Mutating a minibinder against an Anaerolineae phosphatase

A phenylalanine on a target helix, a large hydrophobic side chain near a strand available for backbone pairing, marks the site studied here. The target is the DSP-PTPase phosphatase fused to NAD+ kinase domain-containing protein from Anaerolineae, and the sequence may represent just one of its domains.

Target sequence: MVDFYPVDVHQIEHFKQIREGLAIGGQPTTQQLQQLIAEGVEVVLQLHVDEAPYSINGERYELSQLGVVHLSMNVVLHQPTQSDLWHFFDFMDVYQGKNMFVHCADGFCASSMVALYLIAREGRSLDEARQMVLPGWHPSTAWLQLLDEMVPHSLS

Starting minibinder, 94 residues: MALPYRLSSASLPDGRTIVMLNLQTDEEPTEEQIEEAFEEFLEILRENPEYAGFIAIIVFHWDGEPRMAVIVHADGEEPRFETMPLDEYRALLR

Here is the predicted structure of the unmutated complex.
């Protein structure tokens, strides 16, 4: 039967185009992933927010069938570390210039990671980063402390 | 010594998949810490057969940053590891 339908990627839960070449969101469907790729996404970074054991195989098979880079990393939402954030930055830096989609289940962990990247790597203020990521994103104390440790005076 | 770890992965268009065991240490890991991480990663790989055929790398972080990579060869009769330069590890992700 018909295998392709154009889908509106803005129907992904909490989808937000941050800037040219960078978008965030919650978990896309298979059809939404295919549409993201048809629209030029080259790298999908999936954040797994679970307790343990962490899964890294999420949507990998689907993306490998389409010739797209799939990155995954686990995140402990209540205990983010400098190592977690530097590892996320390393992924972002390796694929700098590529069209990227960063997602988790609901988009708010993706907002946290991308907001800290915008501040630490792209020189945005906290207020600017808040405007660029999901409306209603309110970083927990743990994320703000991490940001302050990595970029002193970012909270002021 | 049971260090907290984080798993991550990269699947590339050429069909390679890299699975990474990320560990934080206070400073450069000792050989004993590397050997402990290696044995732990072997157990993770054994418990997760879907990782079969993946390139397996331990990444040690200290001072917040990734600073040392160790490639794990688990596919043969005698598993082994070797340190790899960090720039080589980053190149592998491309």
């Amino acid at each position: 039967m018909v295998d392709f339908y154009p889908v509106d990627v803005h129907q992904i839960e909490h989808f937000k185009q941050i800037r040219e070449g960078l978008a965030i969101g919650g978990q896309p469907t298979t059809q939404q992933l295919q549409q993201l790729i048809a629209e030029g996404v080259e790298v999908v970074l999936q954040l797994h927010v679970d307790e343990a054991p962490y899964s890294i195989n999420g949507e990998r098979y689907e993306l490998s069938q389409l010739g797209v880079v799939h990155l995954s990393m686990n995140v402990v939402l209540h205990q983010p570390t400098q190592s977690d954030l530097w590892h996320f930055f390393d992924f972002m830096d390796v694929y700098q210039g590529k069209n990227m989609f960063v997602h988790c289940a609901d988009g708010f962990c993706a907002s946290s990671m991308v907001a800290l990247y915008l501040i630490a790597r792209e020189g945005r203020s906290l207020d600017e980063a808040r405007q660029m990521v999901l409306p209603g994103w309110h970083p927990s104390t743990a994320w703000l402390q991490l940001l302050d440790e990595m970029v002193p005076h970012s909270l002021s | 010594m049971a260090l907290p770890y984080r798993l991550s992965s990269a699947s590339l268009p050429d069909g390679r998949t890299i699975v990474m065991l990320n560990l934080q240490t206070d400073e450069e890991p000792t050989e004993e810490q590397i050997e402990e991480a290696f044995e732990e990663f072997l157990e993770i790989l054994r418990e997760n057969p879907e990782y079969a055929g993946f390139i397996a790398i331990i990444v040690f972080h200290w001072d917040g940053e990734p600073r040392m990579a160790v490639i794990v060869h688990a596919d043969g009769e005698e598993p082994r590891f070797e340190t790899m330069p960090l720039d080589e590890y980053r190149a592998l992700l491309r």

Initially, the binder's first strand pairs through the backbones of Leu7, Ser9 and Ser11 with target Asn74, Ser72 and His70, while binder Ser8 and Met20 lie against that phenylalanine, Phe91. All structures and binding effects are computed from modelled interfaces, not measured. Each mutant is made from, and compared with, the best design so far, called the parent.

1. F54E replaces a binder loop phenylalanine that rests against target Arg60. Predicted affinity is essentially unchanged, and the parent stays. The glutamate only grazes Arg60, so placing opposite charges near each other yields no steady salt bridge here.

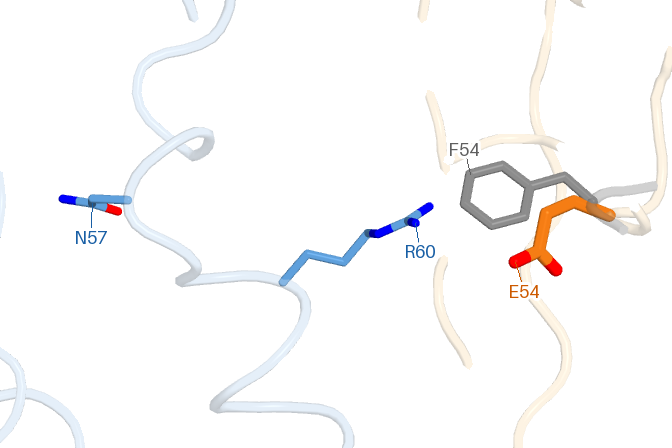
F54E beside target Asn57 and Arg60, with the old side chain in gray, the new one in orange and target residues in blue. The close-ups each come from a single predicted structure, whose polar contacts are dashed; the text goes by what most predictions agree on, which may be fewer bonds.

2. V19L enlarges a valine in the binder's second strand that has no lasting contact with the target. The mutant is predicted to bind about as well as the parent and is set aside. Leucine just reaches target Ile56, while binder Pro13 loses its contact with target Gly67. The extra carbon probably buries too little surface to matter.

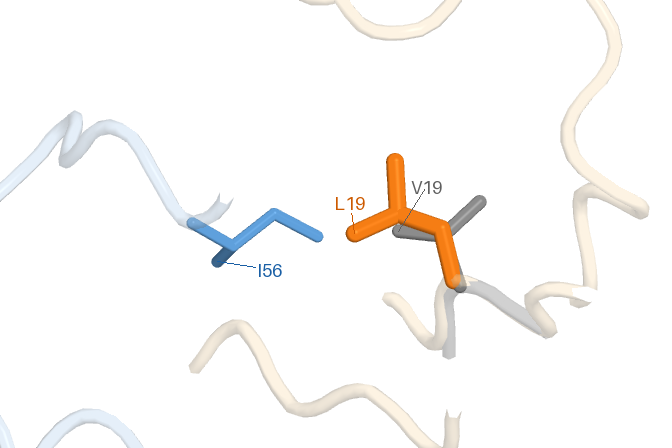
V19L with target Ile56.

3. R90V removes an arginine in the binder's second helix that forms a salt bridge with target Asp90. The mutation is predicted to be neutral, and arginine is retained. Valine makes no steady target contact, which suggests that the bridge contributes little, as is common for charge pairs exposed to water.

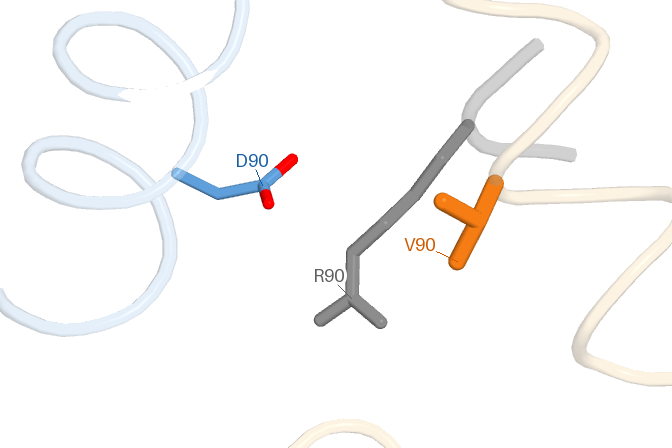
R90V with target Asp90.

4. Y51I+H61Y changes a binder loop tyrosine lying against target Ile56 and a third-strand histidine that touches and hydrogen-bonds to target Ser83. Predicted affinity is higher, and this mutant becomes the parent. Ile51 has no steady target contact, but Tyr61 lies against target Ser83, Trp86 and His87 and hydrogen-bonds to His87. Binder Asn48 and Pro66 gain contacts with target Tyr54 and Asp90, while binder Gln24 and Glu65 lose theirs with target Thr81 and Trp86. The larger ring plausibly covers the target helix better, although neither mutation is tested alone.

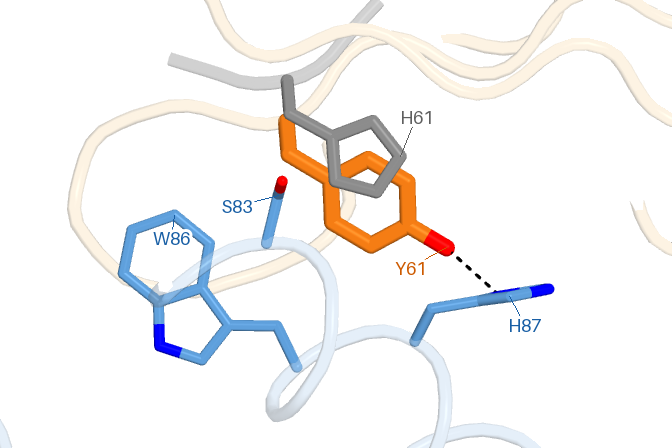
H61Y with target Ser83, Trp86 and His87.

5. S8E alters a serine in the binder's first strand that nestles against target Met73, His87 and Phe91 and hydrogen-bonds to His87. The mutant is predicted to bind more weakly and is dropped. Glutamate keeps those contacts, but its neighbours suffer: binder Leu7 loses its backbone pairing with target Asn74, Ser9 a hydrogen bond to target Ser72, and Arg6 its packing against target Val76. A long, charged side chain in this largely hydrophobic spot probably pushes the strands apart.

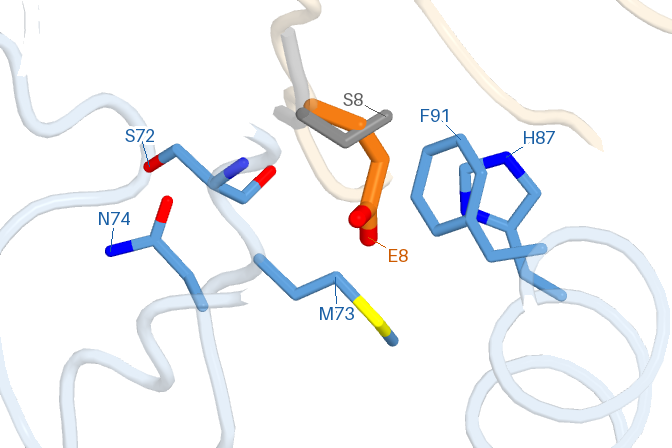
S8E among target Ser72, Met73, Asn74, His87 and Phe91.

6. L7M exchanges a binder leucine that lies against target Pro53 and Tyr54 and pairs its backbone with target Asn74. No appreciable change in binding is predicted, so leucine stays. Methionine preserves these interactions, and binder Leu12 gains contact with target Val69. Either hydrophobic side chain appears to suit this patch.

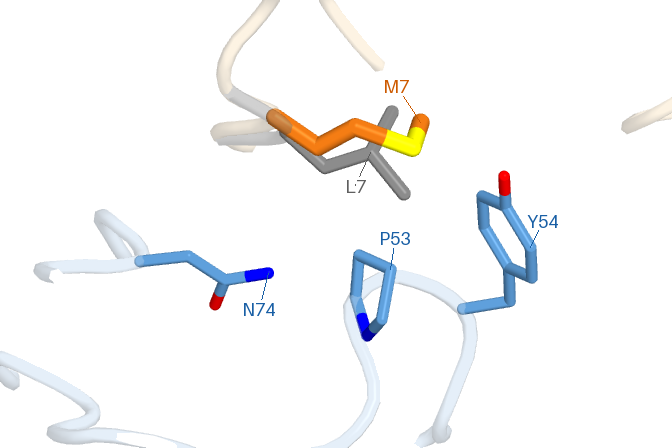
L7M with target Pro53, Tyr54 and Asn74.

7. E65F puts an aromatic ring in place of a glutamate in the binder's fourth strand that only brushes target Trp86. Predicted affinity holds level, and the mutation is not kept. Phenylalanine meets Trp86 just as marginally, so the position seems poorly placed for ring stacking.

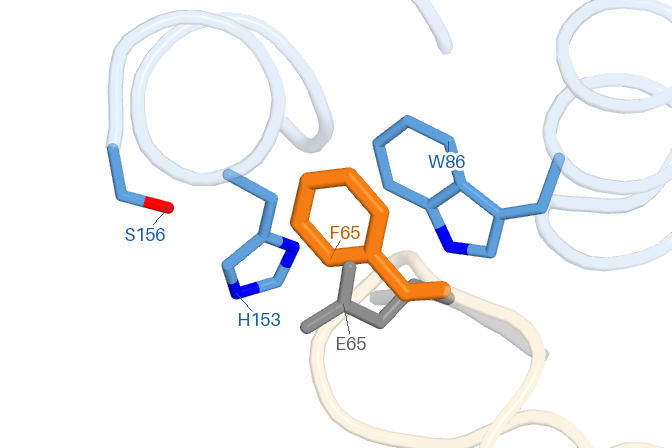
E65F with target Trp86, His153 and Ser156.

8. P66L replaces the next binder residue, a proline resting on target Asp90. The mutation is predicted to improve binding and is carried forward. Leucine scarcely meets Asp90, while binder Asn22 gains a hydrogen bond to target His87. The benefit may be indirect: proline lacks an amide hydrogen and fits strands poorly, so leucine could let the sheet settle better.

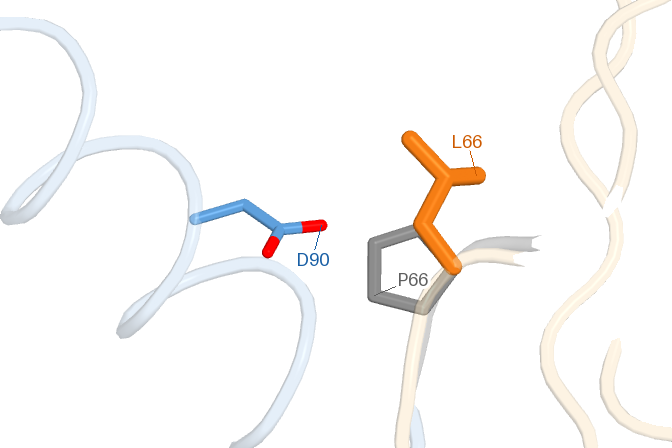
P66L with target Asp90.

9. I44V shortens an isoleucine in the binder's first helix that leans on target Tyr54. Mutant and parent have similar predicted affinity, and the parent stands. Valine hardly reaches the ring, suggesting that close packing here adds little.

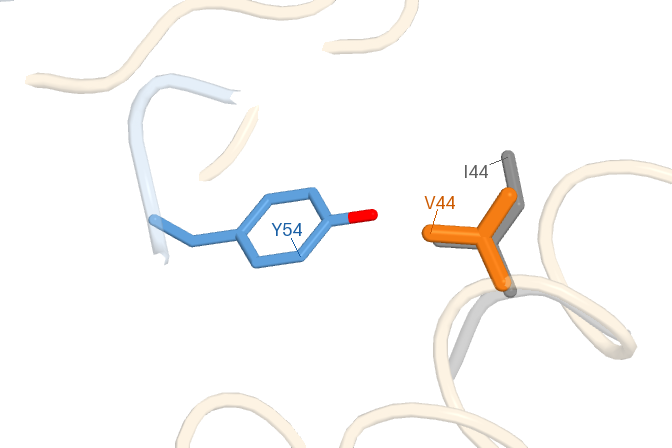
I44V with target Tyr54.

10. I44Q gives the same binder position, still against target Tyr54, a polar side chain. Predicted binding is again about the same, and isoleucine remains. Glutamine hydrogen-bonds to Tyr54, while binder Gln24 loses a hydrogen bond to target Ser83. Taken with the valine result, this points to a tolerant position.

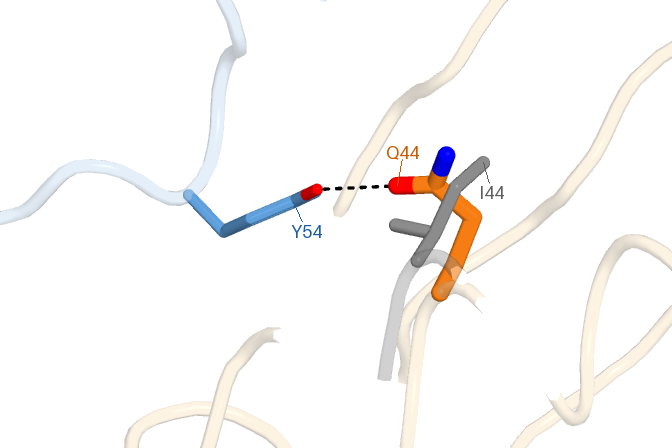
I44Q with target Tyr54.

11. F54M swaps the binder phenylalanine that rests on target Arg60 for a flexible hydrophobic residue. The change leaves predicted affinity much as it was and is not adopted. Like glutamate earlier, methionine makes only glancing contact with Arg60, so the ring's packing appears dispensable.

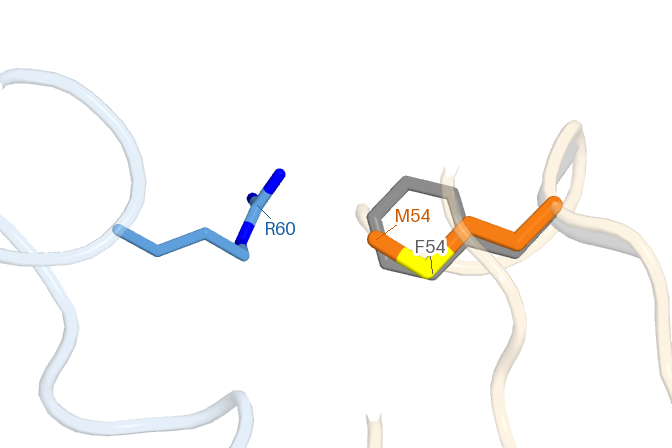
F54M with target Arg60.

12. Q24N+L93A shortens two binder side chains. Gln24, in a loop, hydrogen-bonds to the backbone and side chain of target Ser83 and lies against it and Trp86. Leu93, in the second helix, rests on target Val94, and its backbone hydrogen-bonds to target Tyr95. The pair is predicted to impair binding and is discarded. Asn24 retains only packing against Ser83, and Ala93 merely skims Tyr95. Lost reach at either position, or both, could be responsible.

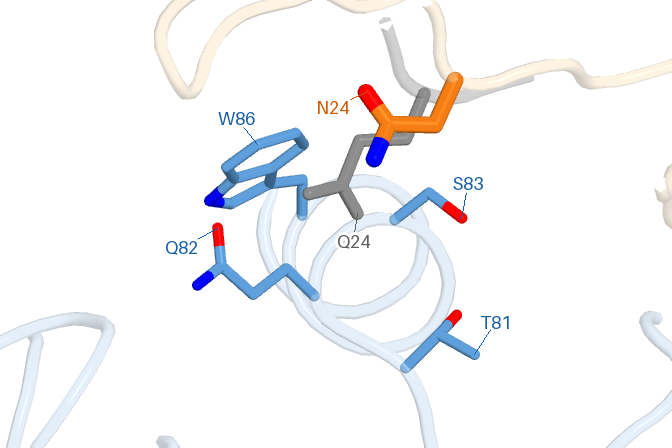
Q24N with target Thr81, Gln82, Ser83 and Trp86.

13. G64E adds a side chain to a binder loop glycine in faint contact with target Trp86. The mutant is predicted to bind about as tightly as the parent, which is kept. Glu64 lies against Trp86 and hydrogen-bonds to it through its own backbone. Losing glycine's flexibility or partly burying a charge may offset these gains.

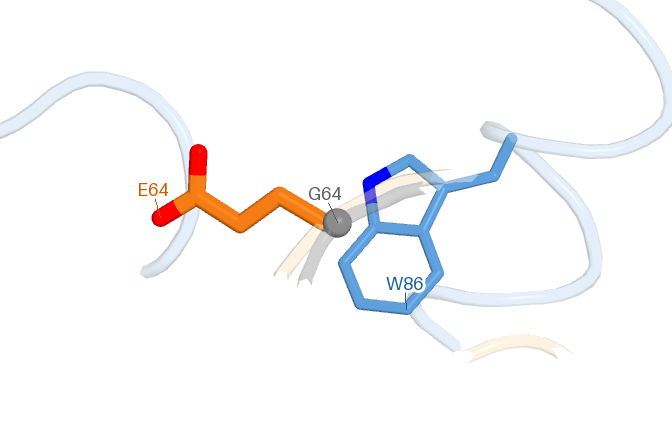
G64E with target Trp86.

14. A10T places a branched side chain in the binder's first strand, where alanine lightly touches target His70 and Leu71. Predicted affinity is far lower, and the mutant is rejected. Threonine presses against Leu71, while hydrogen bonds from binder Ser9 to target Ser72 and from binder Gln24 to target Ser83 disappear. Added bulk probably displaces the paired strand, although these contact changes alone do not explain so large an effect.

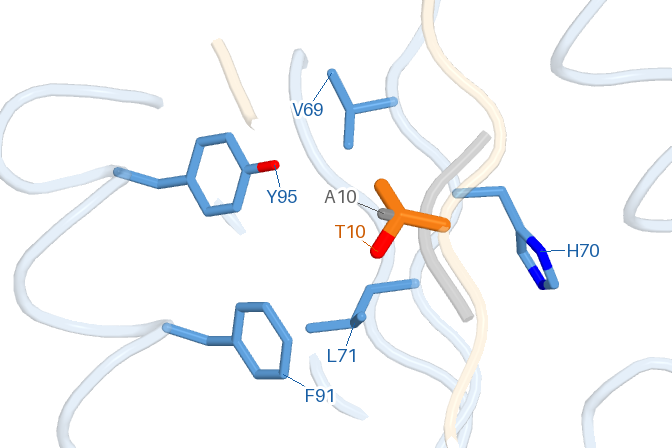
A10T among target Val69, His70, Leu71, Phe91 and Tyr95.

15. L23A trims a binder loop leucine that has no steady contact with the target. The mutant is predicted to bind more tightly and becomes the parent. Alanine also stays clear of the target, but its neighbours change partners. Binder Asn22 gives up its hydrogen bond to target His87 to lie against target Ser83 and bond to its backbone, while binder Gln24 shifts its hydrogen bonding from Ser83 to target Thr81. The smaller residue may allow the loop to sit more favorably.

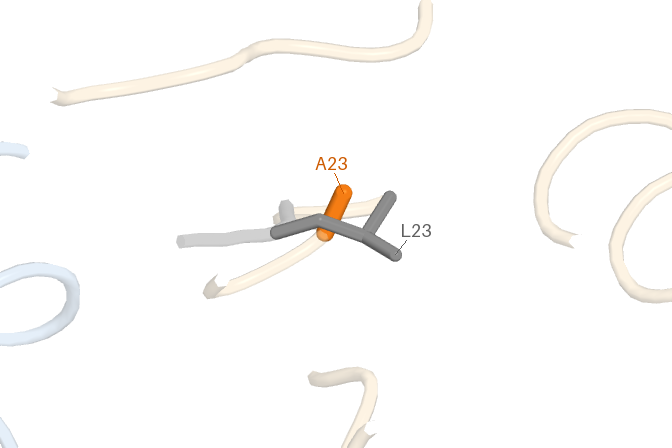
L23A, with no target residue near enough to be drawn.

16. R94A cuts back the binder's terminal arginine, which only grazes target Val94. Little change in affinity is predicted, and the parent is retained. Alanine has no lasting target contact, and binder Leu12 and Arg90 lose their packing against target Val69 and Val94, respectively. These contacts appear to be minor.

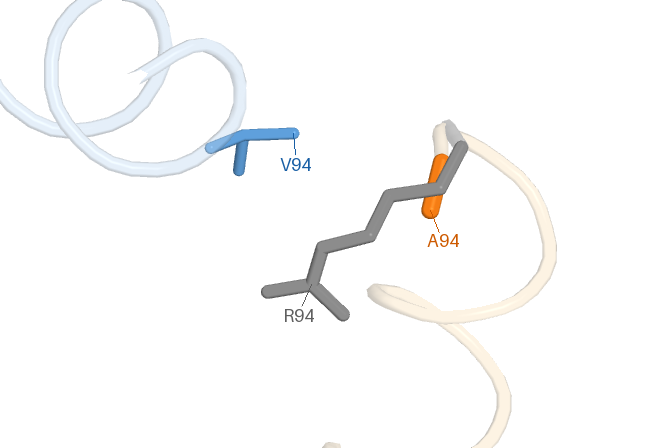
R94A with target Val94.

The best design overall is mutant 15, which carries L23A+Y51I+H61Y+P66L. It is predicted to bind far more tightly than the starting design, and its interface is modelled with confidence.

Final sequence: MALPYRLSSASLPDGRTIVMLNAQTDEEPTEEQIEEAFEEFLEILRENPEIAGFIAIIVFYWDGELRMAVIVHADGEEPRFETMPLDEYRALLR

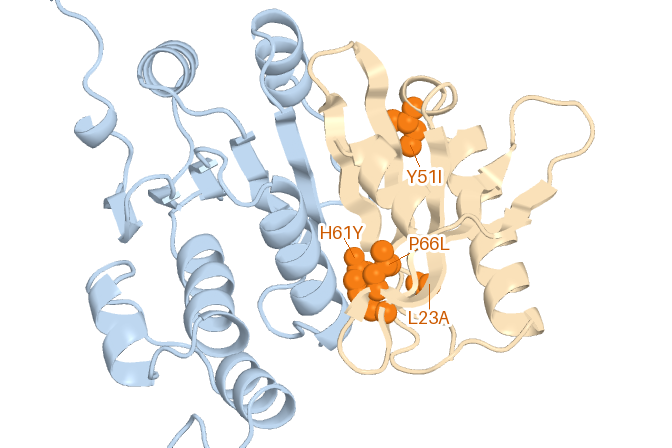
The final complex, with the target in pale blue, the binder in pale orange and the side chains that differ from the start as orange spheres.

The predictions favor a binder whose first strand pairs closely with target His70, Ser72 and Asn74. Small side chains suit binder positions 8 and 10, where glutamate and especially threonine, respectively, are best avoided. Binder position 7 accepts leucine or methionine against target Pro53 and Tyr54. Binder Arg6 forms a salt bridge with target Asp84 and binder Met20 covers target Phe91, though neither is tested by mutation.

Along the target helix from Ser83 to Tyr95, the favored binder has a tyrosine at position 61, introduced together with Ile51, and keeps the reach of Gln24 and Leu93, which should not be shortened together. Alanine at binder position 23 and leucine in place of proline at 66 raise predicted affinity with little or no target contact, probably by positioning other residues. By contrast, the substitutions tried at binder positions 19, 44, 54, 64, 65, 90 and 94 bring no predicted gain, even when they add contacts.